# Reshaping a nanobody against a fish Ig-like domain

The target is an Ig-like domain-containing protein from Clupeocephala, possibly one domain of a longer chain: MLILFPSNTYLLLININCASCSCLHGTEELICTANLLVIPSKKPHFTQKLEDMDVCVGETSRFAVVVDGKPDPVILWYKDNILLAESSHFTFVYDDRECSLVILNAQSEDEGVYTCTAKNLAGSVSCKAELTVHTGE

The starting binder was a 116-residue nanobody: EVKLVESGGGLVQPGGSLRLSCAASGSVYSLFLMGWYRQTPGKQRDLVADILVPGDTDYGDSVKGRFTISRDNTKNTVYLQMNSLKPEDTAVYYCYGLSLSARFYWGQGTQVTVSS

This is the structural model for those sequences.
């Protein structure tokens, strides 16, 4: 169970063990024990946001952000509000604090609005950028 | 592991309302985010809404202002109140959860159909 304090510090209860204890005439009490883990937390923020990009058909495109937060944020990538998954076409690269979406062999259908959302237990932040795909001459 | 169980789907007329529920069980204390995606036939999953344990919410553009997500942390249950439903809201709605270890959990889905 997570509890937020005003200083952006979370308390995580782990190893929760609960046992029922019958006291009198079918009265039941639940006795629980737990370990307390103090998690310092910081809402995610982008130190480098996505920027609009132009690529030619068949080229590789790379969107990158630099994000800070505690715990390390989970990164979600979207195209036009559709959650992206790794595939032969989309690759996620995480190197230190830099998070990248690589689009291999870009095609005209890859044109659209891309969103990077960073989430941790302290909050969520997003940024968007547009990919324009140009046909070769 | 975590198990997610959806309920509340069904058939409703345009302009109507439904309320979905998703209960999490198992190693639920590691979930920091729960929410809903939806999938229409032939399409990939769209974000509908999600909610962090502290209560911060996020909504897909097409549902903002009509849908409200809420969470009961004592029951590890999220609710999606869907108002002013439109035929384009017809989809399978999937509950999802996200753990501190960055693992996704998905429910089995519940059908919502909006038609006259």
């Amino acid at each position: 169970m997570l509890i937020l304090f005003p200083s952006n510090t979370y308390l995580l209860l782990i190893n929760i063990n609960c046992a029922s204890c019958s006291c009198l005439h079918g009265t039941e009490e639940l006795i629980c024990t737990a370990n307390l883990l103090v998690i310092p937390s910081k809402k995610p923020h982008f130190t480098q946001k996505l920027e609009d990009m132009d690529v030619c058909v068949g080229e590789t495109s790379r969107f990158a952000v630099v994000v800070d937060g505690k715990p390390d944020p989970v990164i979600l990538w979207y195209k036009d509000n559709i959650l992206l998954a790794e595939s032969s076409h989309f690759t996620f690269v995480y190197d230190d604090r830099e998070c990248s979406l690589v689009i291999l062999n870009a095609q005209s259908e890859d044109e659209g609005v891309y969103t990077c959302t960073a989430k941790n237990l302290a909050g969520s932040v997003s940024c968007k950028a547009e990919l324009t795909v140009h046909t070769g001459e | 592991e975590v198990k997610l169980v959806e309920s509340g789907g069904g058939l409703v007329q345009p302009g109507g309302s439904l309320r979905l529920s998703c209960a999490a069980s198992g190693s639920v204390y590691s979930l920091f985010l729960m929410g809903w995606y939806r999938q229409t036939p032939g399409k990939q999953r769209d974000l509908v809404a999600d909610i962090l344990v502290p209560g911060d919410t996020d909504y897909g553009d097409s549902v903002k202002g009509r849908f409200t997500i809420s969470r009961d942390n004592t029951k590890n249950t999220v609710y999606l109140q869907m108002n002013s439903l439109k035929p384009e809201d017809t989809a399978v709605y999937y509950c999802y959860g996200l753990s501190l270890s960055a693992r996704f959990y998905w429910g089995q889905g519940t059908q919502v159909t909006v038609s006259s």

The site combined a greasy stretch of the target (Val74, Leu76, Tyr78, Ile82, Leu83) with a strand and turn running from Lys119 to Ser124. The nanobody's framework made backbone hydrogen bonds to target Asn81 and Leu83, while its binding loops, the CDRs, gathered around Val74, Lys119 and Leu121. Residues are numbered sequentially along each chain, not by an antibody scheme, and every change was made in the binder.

Nothing here was measured: all structures and effects on binding are computed predictions.

## 1. Positions 33 and 100

Changing leucine 33 to lysine and leucine 100 to proline made predicted binding far weaker. The leucines had rested against target Lys119 and Leu121, respectively, and the variant had no reliable docked structure. Lysine may repel Lys119, and proline may distort CDR3.

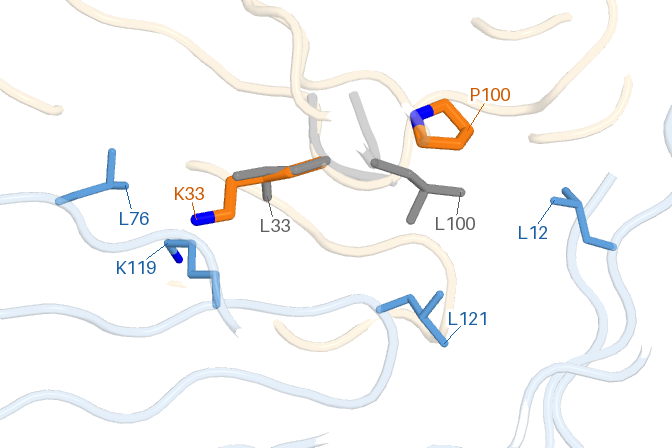
Lys33 and Pro100, overlaid on the earlier design's pose near target Lys119 and Leu121, with old side chains gray, new ones orange and target residues blue. In every panel, a dashed line is a polar contact in that particular model; the text counts only contacts that most of the models share.

## 2. Positions 52 and 102

With leucine 52 to glycine and alanine 102 to aspartate, predicted affinity fell sharply and the binding mode became uncertain. Glycine removed the side chain covering target Gly123, while aspartate put a charge where alanine had grazed the target's greasy Val74. Either could be responsible.

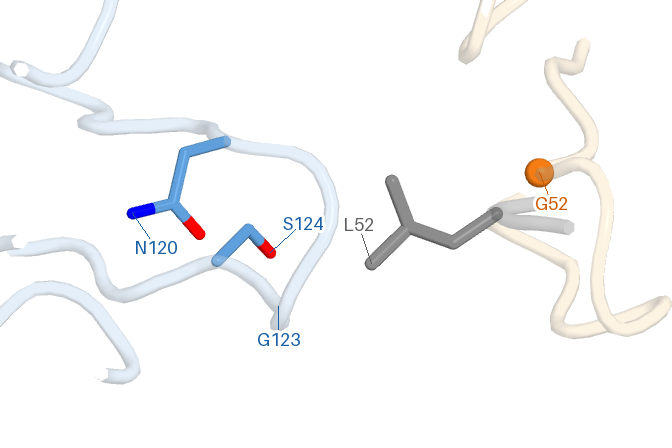
Leucine 52 to glycine, beside target Asn120, Gly123 and Ser124.

## 3. Positions 32 and 100

Phenylalanine 32 to leucine, paired with leucine 100 to tryptophan, ranked far worse. No convincing complex emerged. The binder's Phe32 had spanned target Val74, Lys119, Asn120 and Leu121, a space leucine might underfill, and tryptophan might crowd the same Leu121.

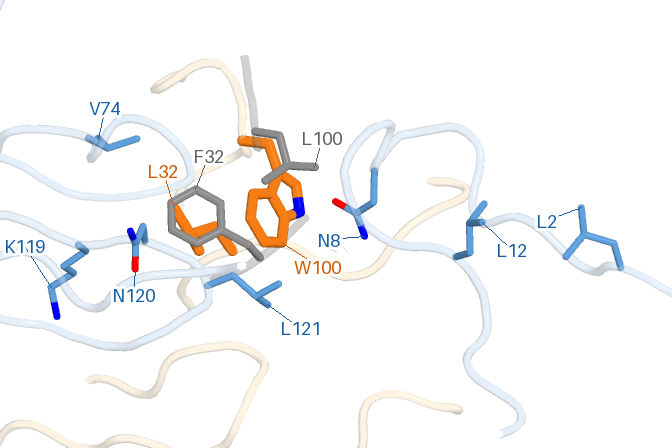
Leu32 and Trp100, near target Val74, Lys119, Asn120 and Leu121.

## 4. Position 100

Leucine 100 to methionine left predicted binding essentially unchanged. The flexible side chain traded target Leu121 for Pro71 and Asn120, while binder Leu98 and Phe104 picked up target Leu76 and Leu83, respectively. The extra contacts brought no clear benefit, and the starting design stayed in place.

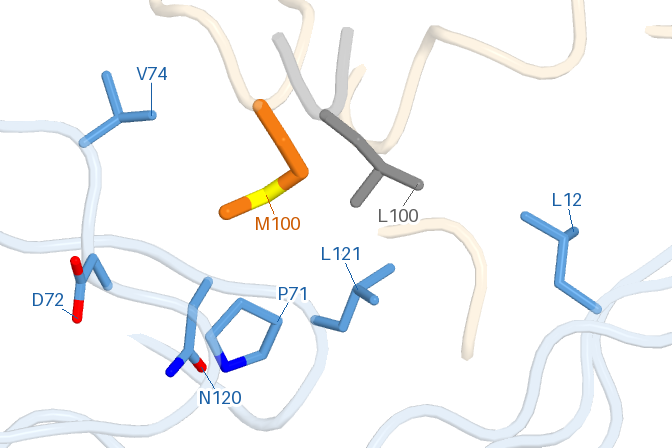
Leucine 100 to methionine, among target Pro71, Asn120 and Leu121.

## 5. Position 33

Leucine 33 to glutamine greatly reduced predicted binding. With this single change, the complex could no longer be modelled with confidence. Leucine had lain against target Lys119, and a polar amide probably makes a poorer partner for that lysine's hydrocarbon stem.

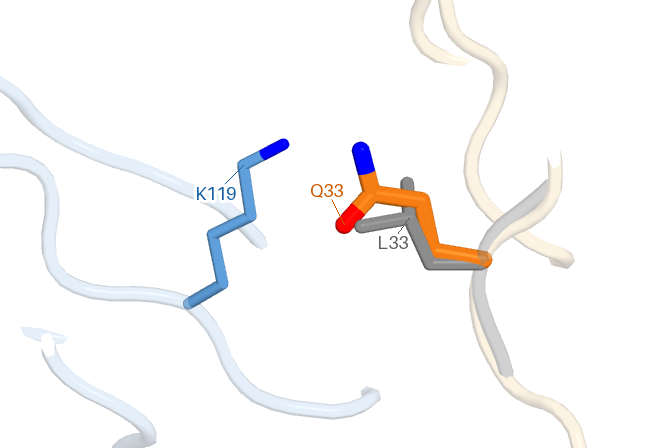
Leucine 33 to glutamine, next to target Lys119.

## 6. Positions 56 and 98

The variant combining aspartate 56 to histidine with leucine 98 to phenylalanine was predicted to bind much worse, and its placement was unresolved. Asp56 had only brushed target Ala122 and Gly123, whereas Leu98 sat against target Val74. Crowding by the new phenyl ring is plausible, but histidine may share the blame.

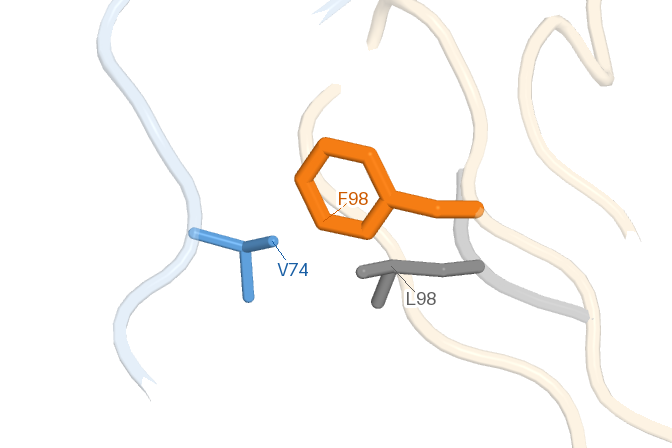
Leucine 98 to phenylalanine, beside target Val74.

## 7. Positions 54 and 100

Predicted affinity rose with proline 54 to asparagine and leucine 100 to methionine. In CDR2, proline's contacts with target Leu4 and Tyr10 gave way to a hydrogen bond from asparagine to the backbone of target Ala122. Met100 lay against target Leu121, as leucine had.

Since methionine alone had made little difference, the asparagine probably drove the gain, though the two may cooperate. This became the best design so far, and both changes were carried forward.

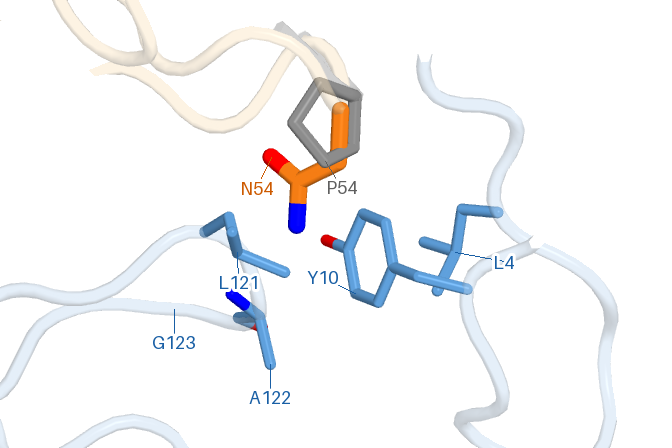
Proline 54 to asparagine, with target Leu4, Tyr10 and Ala122.

## 8. Positions 32 and 52

Phenylalanine 32 to leucine and leucine 52 to histidine together ranked far below the best design so far. No dependable pose remained. The variant gave up both the broad ring between target Val74 and Leu121 and the nonpolar cover over target Gly123, so the cost cannot be assigned to one.

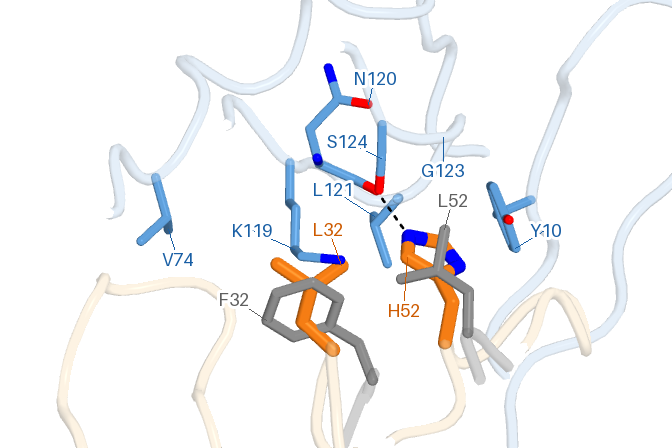
Leu32 and His52, near target Val74, Leu121 and Gly123.

## 9. Position 32

Phenylalanine 32 to arginine, on its own, made predicted binding much weaker. The docking became uncertain again. Arginine brought a positive charge toward target Lys119 and probably could not replace the flat, nonpolar face that had met target Val74 and Leu121.

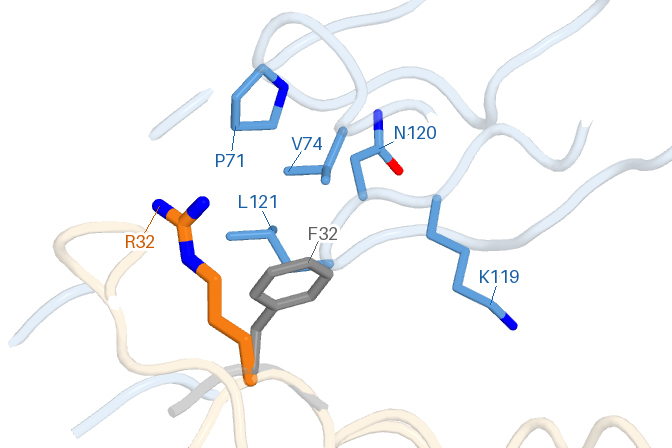
Phenylalanine 32 to arginine, overlaid on the earlier design's pose near target Val74, Lys119 and Leu121.

## 10. Positions 31 and 99

Leucine 31 to isoleucine and serine 99 to threonine improved predicted binding. Position 31 made no lasting target contact before or after, and Thr99 gained only a glancing one with target Val74. The contacts don't explain the result, although these beta-branched side chains might steady CDR1 and CDR3. Both changes joined the best design so far.

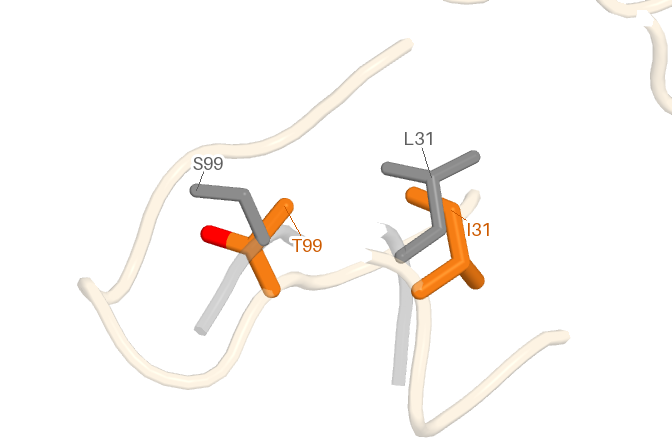
Leucine 31 to isoleucine and serine 99 to threonine, with no target residue close enough to draw.

## 11. Positions 32 and 53

Predicted affinity dropped steeply with phenylalanine 32 to tyrosine and valine 53 to alanine. Tyrosine kept target Asn120 and Leu121 but lost Val74 and Lys119. Alanine gave up valine's contact with target Leu4 and only skimmed Leu2, and the CDR3 contacts shifted too. Even an added hydroxyl may be too much at position 32, though it was not tested alone.

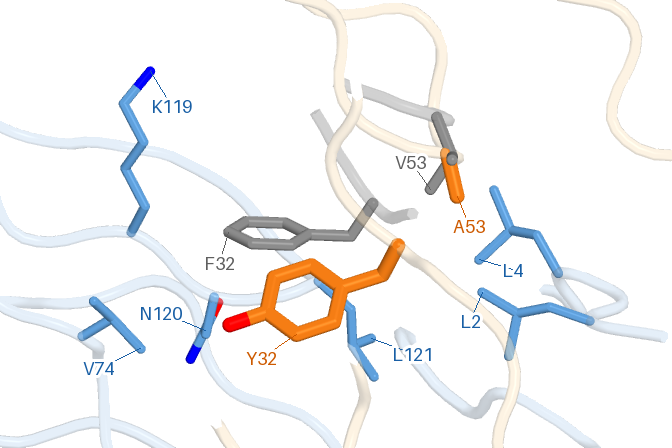
Tyr32 and Ala53, with target Leu2, Leu4, Val74, Lys119 and Leu121.

## 12. Positions 58 and 99

Aspartate 58 to asparagine, with threonine 99 to glycine, ranked much worse. The salt bridge to target Lys119 dwindled to a faint contact, and binder Tyr37 lost its packing against target Tyr78. Glycine still grazed target Val74, and binder Tyr29 gained target Leu12 and Ile14. The missing charge is a likely cause, although glycine may also have loosened CDR3.

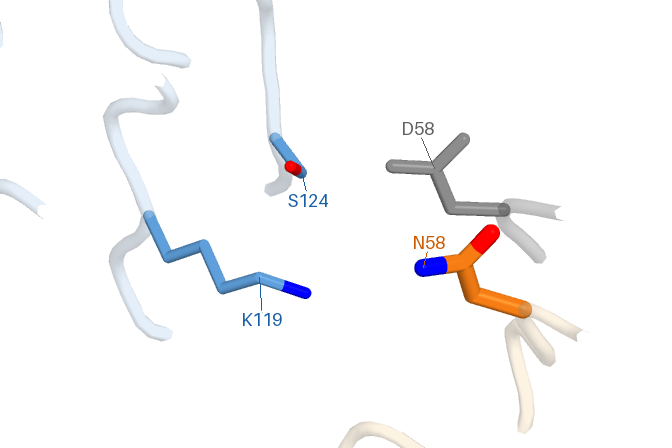
Aspartate 58 to asparagine, beside target Lys119 and Ser124.

## 13. Positions 33 and 104

Predicted binding held about level after leucine 33 to isoleucine and phenylalanine 104 to arginine. Isoleucine preserved the nonpolar contact with target Lys119. Arginine only skirted target Ile75, Leu76 and Leu83, where phenylalanine had pressed against the two leucines, hinting that this packing was dispensable. Neither change was kept.

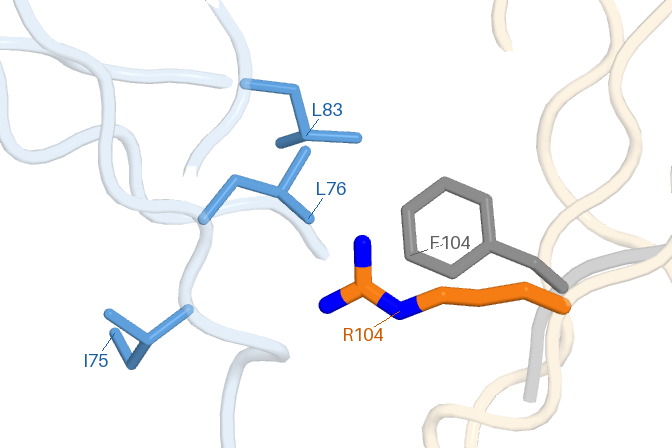
Phenylalanine 104 to arginine, near target Ile75, Leu76 and Leu83.

## 14. Positions 52 and 53

Leucine 52 to glutamine plus valine 53 to isoleucine was predicted to bind far worse. Glutamine stayed against target Gly123 and added a hydrogen bond to the backbone of target Asn120, but position 53 lost its hold on target Leu4. The new bond may not have repaid the cost of burying a polar group, or isoleucine may have fitted poorly.

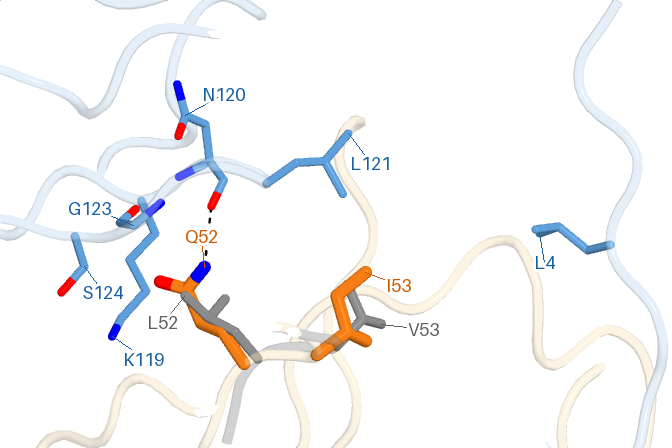
Gln52 and Ile53, with target Leu4, Asn120 and Gly123.

## 15. Position 104

Phenylalanine 104 to histidine gave stronger predicted binding. The smaller, more polar ring only brushed target Leu76 and no longer reached Leu83. Lost contact does not explain a gain, but histidine may simply suit this spot in CDR3 better. The change was carried forward.

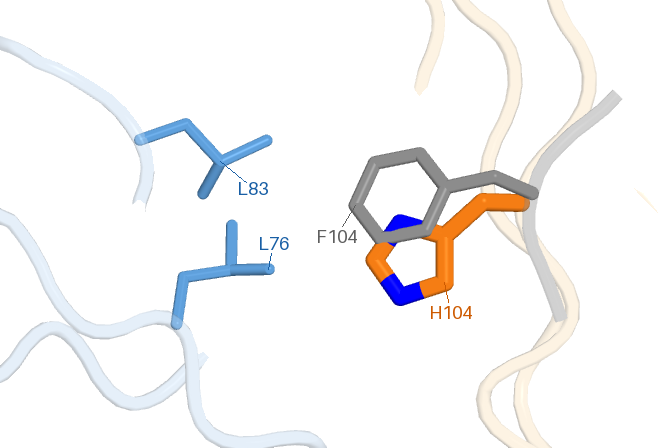
Phenylalanine 104 to histidine, beside target Leu76 and Leu83.

## 16. Position 29

Tyrosine 29 to aspartate ranked about the same as the best design so far. Tyrosine had only grazed target Leu2, and aspartate made no persistent contact, consistent with a peripheral CDR1 position. Tyrosine was retained.

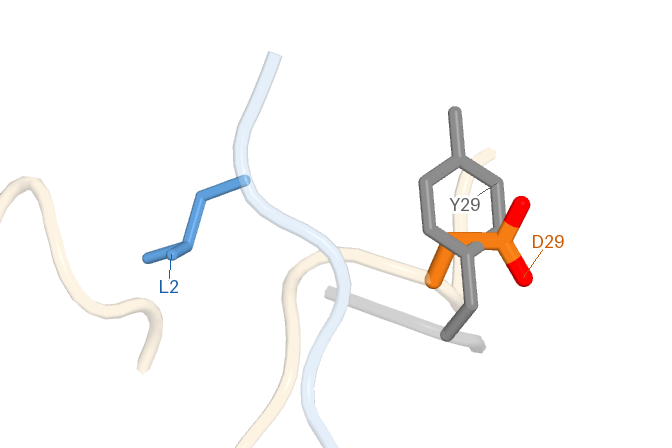
Tyrosine 29 to aspartate, near target Leu2.

## What this target wants

The best design overall was variant 15, carrying Ile31, Asn54, Thr99, Met100 and His104. It ranked far above the start and had a confidently predicted interface.

Its sequence: EVKLVESGGGLVQPGGSLRLSCAASGSVYSIFLMGWYRQTPGKQRDLVADILVNGDTDYGDSVKGRFTISRDNTKNTVYLQMNSLKPEDTAVYYCYGLTMSARHYWGQGTQVTVSS

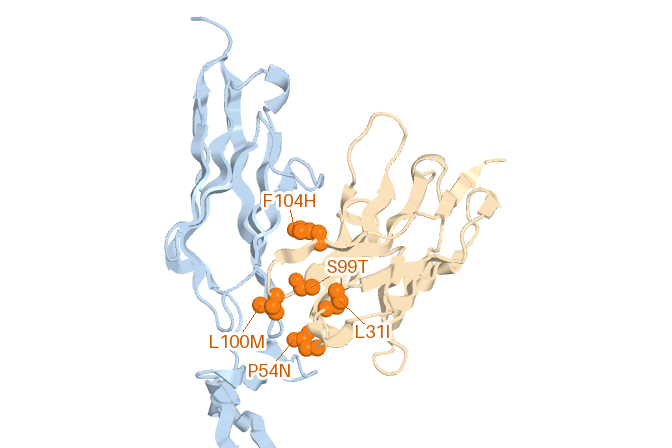
The final complex, with the target pale blue, the binder pale orange and the side chains that differ from the start as orange spheres.

The predictions favor a nonpolar center surrounded by well-placed polar partners. At binder position 32 they favor phenylalanine, spanning target Val74, Lys119, Asn120 and Leu121. Target Lys119 appears to want both an aliphatic neighbor at binder position 33 and salt bridges from binder Asp50 and Asp58.

The target's Ala122–Gly123 turn suited asparagine at binder position 54 for a backbone hydrogen bond, with leucine at 52 as cover. In CDR3, Leu98 covered target Val74 and Leu76, and methionine or leucine served at 100. Histidine was preferred to phenylalanine at 104, and the Ile31 and Thr99 pair helped with little direct contact.

The framework was never varied, but it supplied much of the modelled interface. Binder Tyr37, Gln44, Arg45, Leu47 and Trp106 held target Tyr78 and the Asn81–Leu83 loop.

The clearest things to avoid are arginine at binder position 32 and glutamine at 33, each of which sharply lowered predicted affinity alone. Paired changes also caution against other replacements at 32, altering 52 or 53, neutralizing 58, and placing large rings at 98 or 100 or proline at 100.